# Side-chain swaps in a minibinder against a SocA-like Panacea domain protein

The target is the antitoxin SocA-like Panacea domain-containing protein from Brachyspira, or possibly one domain of it.

Target sequence: MSFYIKLCYEILEIFIIEDKYKNAVHYIIDKCKNPYKLGSIKLNKILLFTDGILLRKTGKTLTEDTYIKRQFGPVPKNILKILNILKNDNAIAIREGEKNNDARLFFSLKEPNISNLSSIEIDALYTFTMHIYNNFKAKEISDISYQFKIWDFLNIGDEVDLYPYFISEEAEITKEDIDWALSV

Starting minibinder: MKRELTPEEKKLYAEVGREIIAMGIALAKLLAQIIKEGPTPVNNRLAKNVFKSLAYLGRLAARLARKVNQ

Here is the predicted structure of the unmutated complex.
């Protein structure tokens, strides 16, 4: 395969991934019919848990974004870029909050395109969107992220590796593991 | 540089160590799965993620050690 053909495939994959990320964010906003119940904190948490479970199950996140430690938990580094793309496409509207916290309001203006999302990606998005949107206040969901075991070790602005947070319980040695080790 | 670790420093070392052990166990289970069932794109990606997480945790442990030894 020539260098130029390989480079073209890599560039195309970047656009495909960014398009999926954009469409997933639009889906979340569209499903949250009451904008006062979503906000920036919940949006970031929905993405965090969606990416985390997909990372655990498939080895890949949906967003392929970098997560950065912020005051209220890990935040996707490029979420503001994605929101601006959606705003400029007239897919969403954003009203800036009167407060400095989670005051932004997101309004879906168009039907989201989810045709490039796999069934496992859509299932994860739907599950965490509906669970977090309906069942938590922003503070409550922010407090859940402080349960990540090495959180206090990180500084604000540090990159957050999601993988340890989502696989720790699966790392327990079981009787089946011992039996397998003894059989080989 | 002899000093005693504070209770907070001991907790941070233990937390990083716990996660390193968890990644080691996860890797061992993935290798066992690959031996038993053969490699797949998914289990190869999961193994790659474990190596990346071990490197990340190693860098955090080194940062903690530098702070303690100052």
């Amino acid at each position: 395969m020539s260098f130029y053909i390989k480079l073209c495939y890599e560039i195309l994959e970047i656009f495909i991934i960014e398009d999926k990320y954009k469409n997933a964010v639009h889906y979340i906003i569209d499903k949250c019919k009451n904008p006062y119940k979503l906000g920036s904190i919940k949006l970031n948490k929905i993405l965090l848990f969606t990416d985390g479970i997909l990372l655990r199950k498939t080895g890949k996140t949906l967003t392929e974004d970098t997560y950065i430690k912020r005051q209220f938990g890990p935040v996707p580094k490029n979420i503001l870029k994605i929101l601006n793309i959606l705003k400029n496409d007239n897919a969403i509207a954003i009203r800036e909050g009167e407060k400095n916290n989670d005051a932004r309001l997101f309004f879906s203006l168009k039907e989201p395109n989810i045709s490039n999302l796999s069934s496992i990606e859509i299932d994860a998005l739907y599950t965490f969107t509906m669970h977090i949107y309906n069942n938590f206040k922003a503070k409550e969901i922010s407090d859940i992220s402080y349960q990540f075991k090495i959180w206090d070790f990180l500084n604000i602005g540090d990159e957050v590796d999601l993988y340890p947070y989502f696989i720790s319980e699966e790392a327990e040695i079981t009787k089946e593991d011992i039996d397998w080790a003894l059989s080989v | 540089m002899k000093r005693e670790l504070t209770p907070e420093e001991k907790k941070l070392y233990a937390e990083v160590g716990r996660e390193i052990i968890a990644m080691g166990i996860a890797l061992a289970k993935l290798l066992a799965q690959i031996i038993k069932e053969g490699p797949t794109p998914v289990n190869n990606r999961l193994a790659k993620n474990v190596f990346k997480s071990l490197a990340y945790l190693g860098r955090l442990a080194a940062r903690l050690a530098r702070k303690v030894n100052q």

All structures and effects described here are computed predictions, unconfirmed by experiment.

## L60->W

For L60->W, the predicted call is much worse. In the starting design, L60 on the binder's second helix rests against target F153 and L154. The variant has no reliable placement on the target, so it is only an inference that tryptophan is too bulky here.

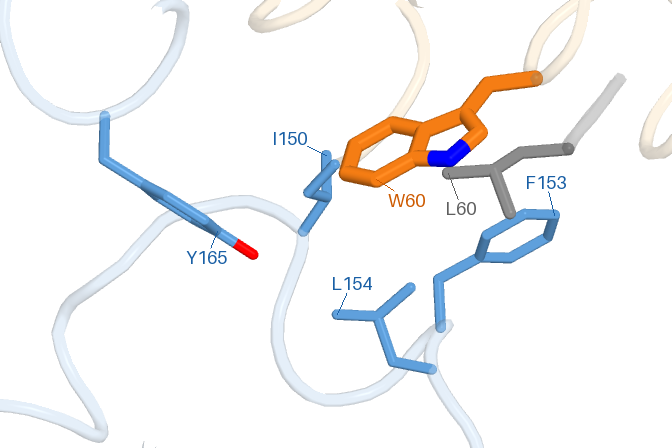
L60->W is overlaid on the parent's pose, with the old side chain gray, the new one orange and target I150, F153, L154 and Y165 blue. In every panel, a dashed line is a polar contact in that particular model; only those that persist from model to model count as bonds in the text.

## N49->P

With N49->P, the prediction is that the binder may well hold the target less avidly. N49, on helix 2, hydrogen bonds to the backbone of target G59 and leans on Y163. Proline cannot donate that bond and tends to disrupt helices, either of which could explain why no convincing complex emerges.

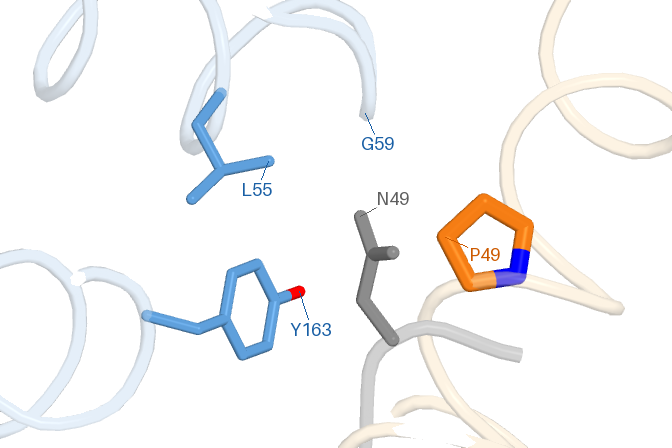
N49->P is overlaid on the parent's pose beside target L55, G59 and Y163.

## N49->D, Y56->W and R63->S

Together, N49->D, Y56->W and R63->S weaken predicted binding. All three original residues make polar contacts from helix 2: N49 with the backbone of target G59, Y56 with the backbone of target E159, and R63 in a salt bridge with target D158. The variant's binding mode is uncertain, and no single swap can take the blame.

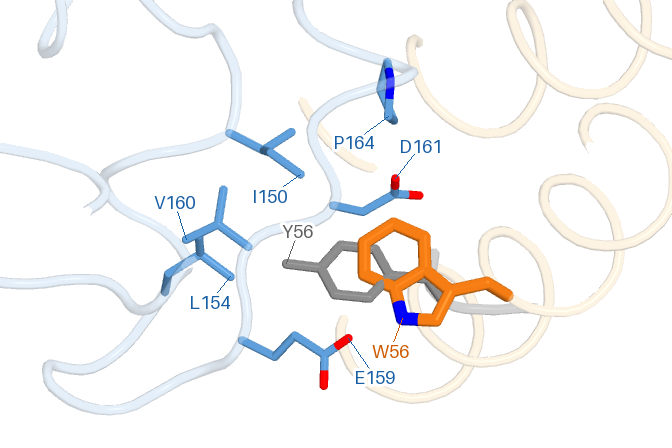
Y56->W is overlaid on the parent's pose near target E159, V160, D161 and P164.

## R63->E

A change is made to the binder: R63->E. The modelled outcome is a decline in binding, with no dependable pose. Glutamate puts a negative charge where arginine paired with target D158, plausibly turning attraction into repulsion.

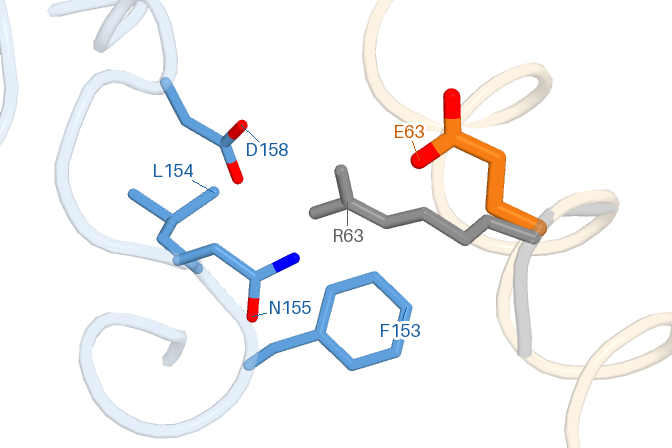
R63->E is overlaid on the parent's pose beside target F153, L154, N155 and D158.

## M23->I

What M23->I produces is much tighter predicted binding. On helix 1, methionine touches target Y163, P164 and I167, whereas the shorter, branched isoleucine keeps only P164.

Other contacts rearrange. Binder Y13 now meets target F153, and binder V16 reaches target K149 and I150. Meanwhile binder L12, K29 and A32 stop packing against target F153, D177 and W180, respectively. The local contacts do not explain the gain, which may come from how the whole helix settles. This variant becomes the parent sequence.

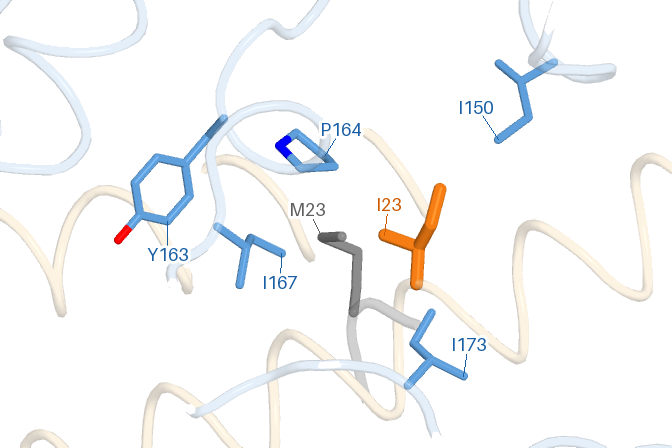
M23->I is shown with target I150, Y163, P164, I167 and I173.

## S53->G

For the S53->G variant, computed binding shows a large loss relative to the parent sequence. S53, on helix 2, hydrogen bonds to target D161. Glycine removes the hydroxyl and makes a helix more flexible, and both may contribute to the lack of a well-defined complex.

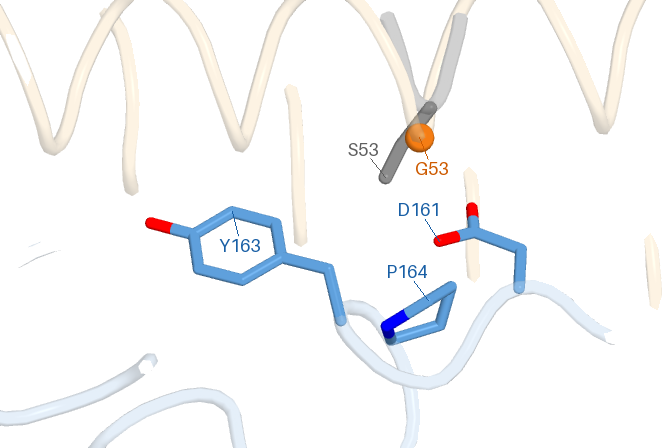
S53->G is overlaid on the parent's pose beside target D161, Y163 and P164.

## E19->D

The predicted call on E19->D is much worse. From helix 1, E19 lies against target F148, K149 and I150 and hydrogen bonds to the backbone of the last two. Aspartate keeps the charge but is one carbon shorter. The variant cannot be placed reliably, which suggests that reach matters here.

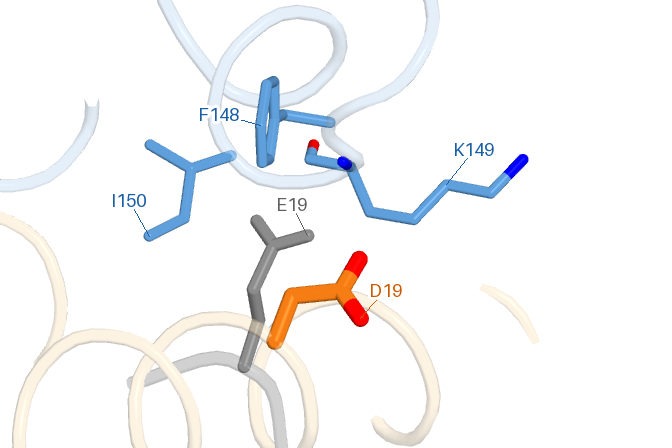
E19->D is overlaid on the parent's pose beside target F148, K149 and I150.

## Y56->H

With Y56->H, the binder is expected to bind far less avidly. Y56 spreads from helix 2 across target E159, V160 and D161, hydrogen bonding to the E159 backbone. Histidine is probably too short to do both jobs, though there is no trustworthy pose to check.

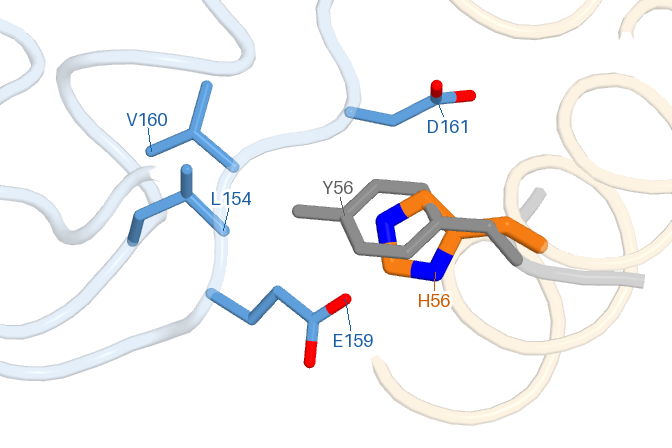
Y56->H is overlaid on the parent's pose beside target L154, E159, V160 and D161.

## E19->L

E19->L greatly weakens modelled binding and leaves the binder's position unresolved. Leucine's side chain cannot hydrogen bond to the backbone of target K149 and I150. Taken with the aspartate variant, this suggests that the site needs both a polar tip and the length to deliver it.

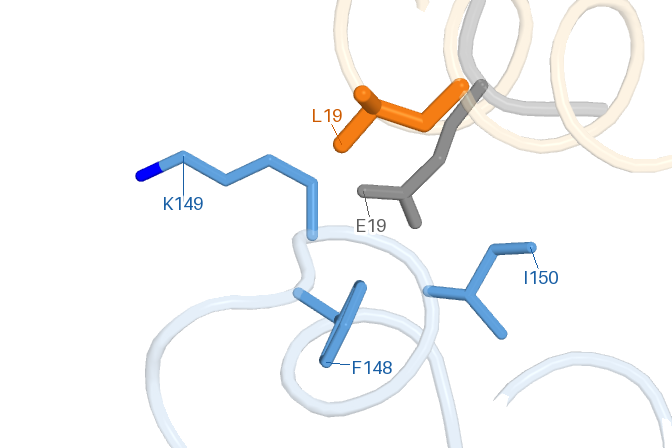
E19->L is overlaid on the parent's pose beside target F148, K149 and I150.

## E15->Y

The next swap is E15->Y, and the outcome is a steep decline in predicted binding. E15, on helix 1, sits against target K149. Tyrosine replaces a flexible acid with a bulky neutral ring, perhaps giving up a favorable charge near that lysine. Its own contacts cannot be assigned with confidence.

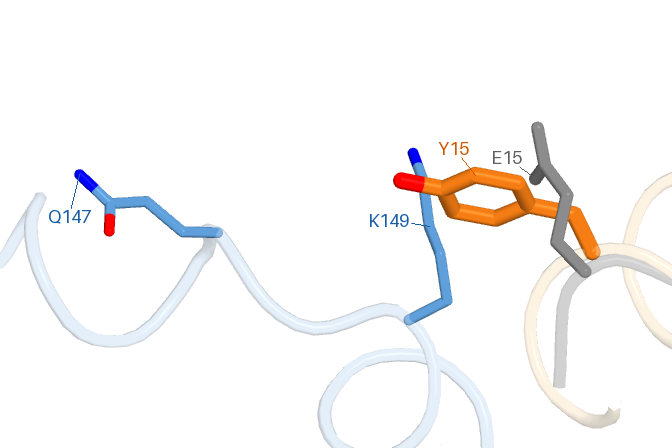
E15->Y is overlaid on the parent's pose beside target Q147 and K149.

## L46->K

What L46->K yields is tighter computed binding. On helix 2, leucine nestles against target G59 and Y163, with a backbone hydrogen bond to the latter. Lysine only grazes target R56, K57, G59 and Y163, and binder A22 loses its contact with target I173. These contacts do not account for the improvement. K46 joins I23 in the parent sequence.

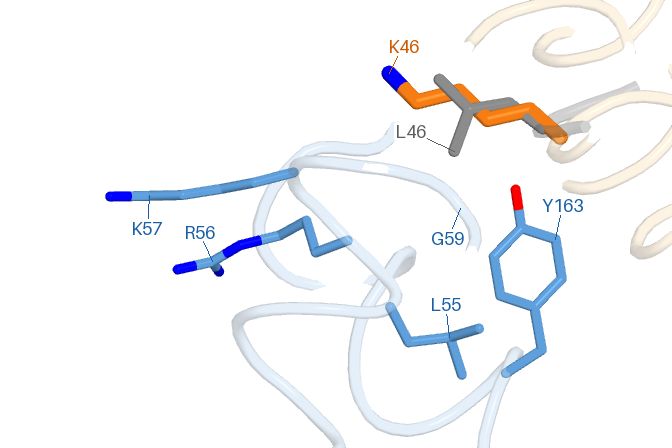
L46->K is shown with target L55, R56, K57, G59 and Y163.

## I20->W

When the I20->W variant is examined, the result is a large predicted loss against the parent sequence. Both side chains reach from helix 1 to target I150, but the surroundings change. Binder A26 loses target I173 and binder R63 stops touching target F153, while new contacts include binder L12 with target F153. The large ring may force a poorer overall fit.

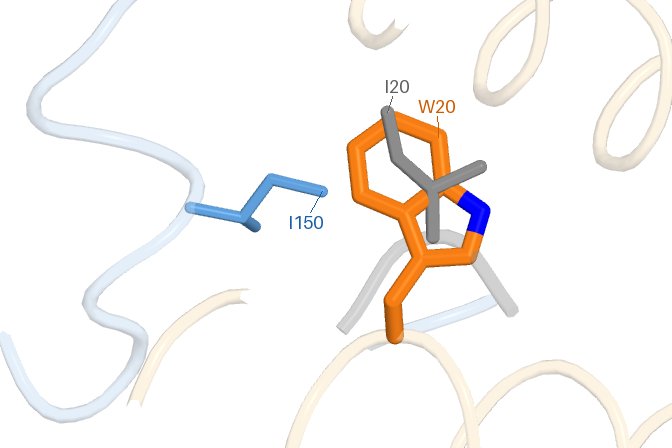
I20->W is shown with target I150.

## L12->F, I23->M and K52->R

For L12->F, I23->M and K52->R together, the predicted call is better. On helix 1, L12 only brushes target K149 and D152, whereas phenylalanine lies against both and against F153. The restored M23 keeps target P164 and adds F148, I150 and Y165. On helix 2, K52 has no lasting partner, but arginine forms a salt bridge with target D161.

Elsewhere, binder I21 gains target L182, while binder Y56 and L60 lose packing with target E159 and I150, respectively. Each swap is chemically plausible, but none can be credited alone, and the result does not show that methionine beats isoleucine. All three enter the parent sequence.

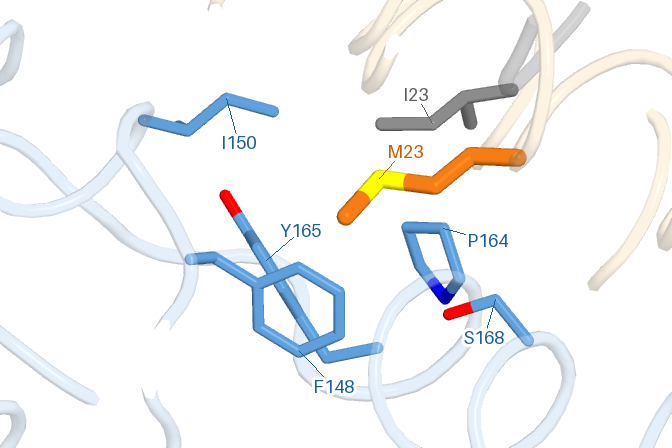
I23->M is shown with target F148, I150, P164, Y165 and S168.

## I21->V

With I21->V, the binder is predicted to bind much less avidly. Valine is just one carbon smaller, yet this helix 1 position loses target L182 and finds no stable replacement. The binder also shifts, taking its F12 off target K149 and D152 and its Y13 off target F153. Isoleucine's extra reach may help hold the helix in place.

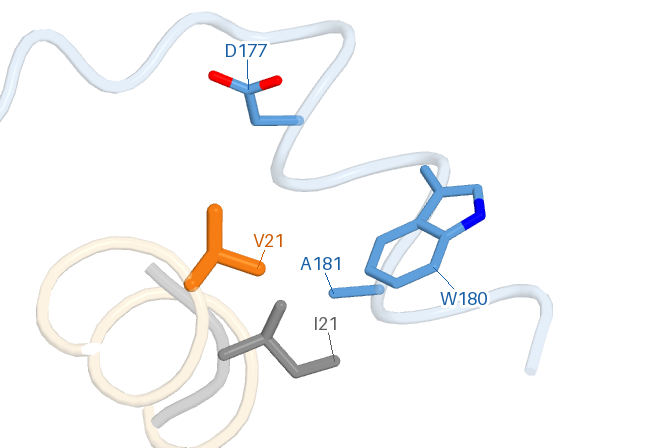
I21->V is shown near target D177, W180 and A181, with the parent overlaid on the new pose.

## K29->W

K29->W sharply weakens computed binding. K29, on helix 1, hydrogen bonds to the backbone of target E172 and forms a salt bridge with D177. Tryptophan trades both for packing against target E170, and binder F12 and Y13 lose contacts too. A flexible positive side chain appears to suit this acidic stretch better.

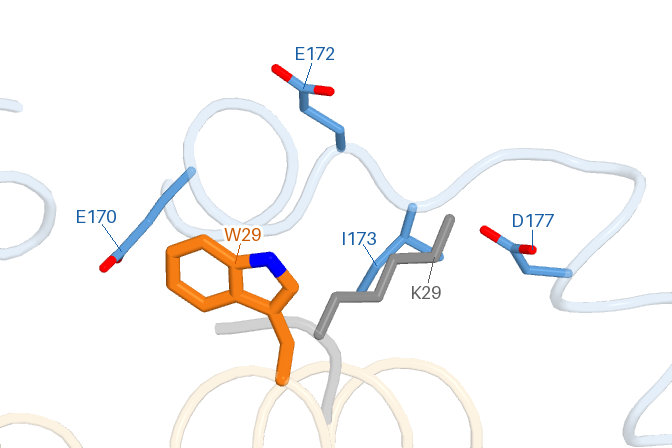
K29->W is shown with target E170, E172, I173 and D177.

## Y13->M, E19->Q and L57->Q

Three changes are made to the binder: Y13->M, E19->Q and L57->Q. The modelled outcome is a large decline, with a shifted pose. On helix 1, M13 loses the tyrosine's contact with target F153, and Q19 touches target P164 in place of F148, K149 and I150. On helix 2, Q57 gives up target P164 and merely skims I150 and D161.

Losing E19's hydrogen bonds fits the earlier variants at that position, but the three effects cannot be separated.

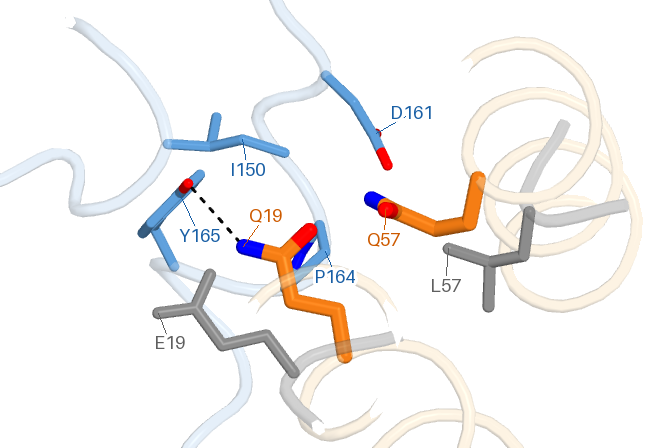
E19->Q and L57->Q are shown near target I150, D161, P164 and Y165, with the parent overlaid on the new pose.

## L30->T

What L30->T produces is essentially unaltered predicted binding. L30, on helix 1, rests on target Y163 and I167, which the smaller threonine hardly reaches. Binder L27 picks up target I167 and binder L60 picks up target L154, possibly compensating. The parent sequence keeps its leucine.

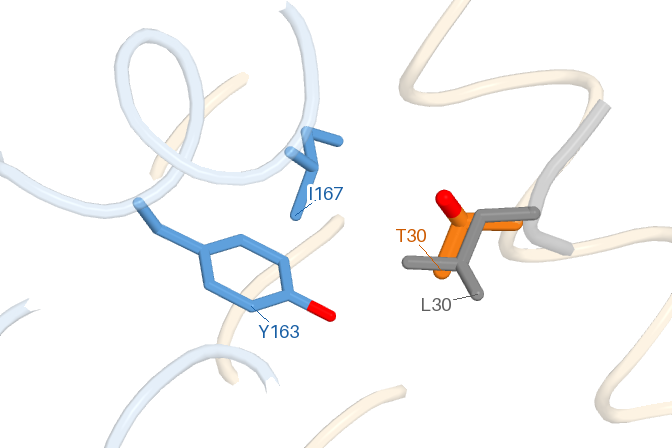
L30->T is shown with target Y163 and I167.

## The design with L12->F, L46->K and K52->R

The best design overall carries L12->F, L46->K and K52->R, with position 23 back at its original methionine. It is predicted to bind far better than the starting design, and its interface is modelled with confidence.

Final sequence: MKRELTPEEKKFYAEVGREIIAMGIALAKLLAQIIKEGPTPVNNRKAKNVFRSLAYLGRLAARLARKVNQ

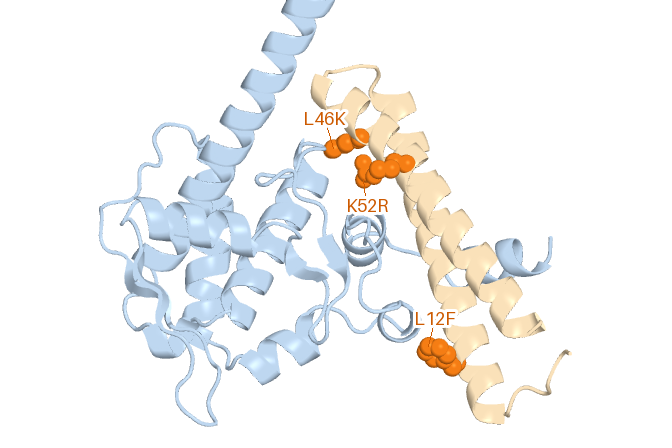
The final complex has the target in pale blue and the binder in pale orange, with side chains that differ from the start as orange spheres.

## What this target wants from a binder

On helix 1, the predictions favor glutamate at position 19, long enough to hydrogen bond to the backbone of target K149 and I150. They also favor E15 beside target K149, I21 reaching target L182, and K29 paired with target D177. In the best design, binder F12, Y13 and V16 gather around target F153. Position 23 carries a hydrophobic side chain against target P164, with isoleucine and methionine each appearing in an improved variant.

On helix 2, the predictions favor polar partners for the target's loops: binder N49 for the backbone of target G59, binder S53 for target D161, and binder R63 for target D158. Binder R52 also pairs with target D161, although its benefit, like that of F12, is seen only in combination. Tyrosine is favored at position 56, where it ends up covering target V160, D161 and P164 and hydrogen bonding to Y165. Lysine is preferred over leucine at 46 for unclear reasons.

The predictions argue against tryptophan at binder positions 20, 29 and 60, tyrosine at 15, proline at 49, glycine at 53 and a negative charge at 63. Position 30 tolerates a smaller residue, but that does not make trimming safe elsewhere: E19->D and I21->V each remove a single carbon at a large cost in predicted binding.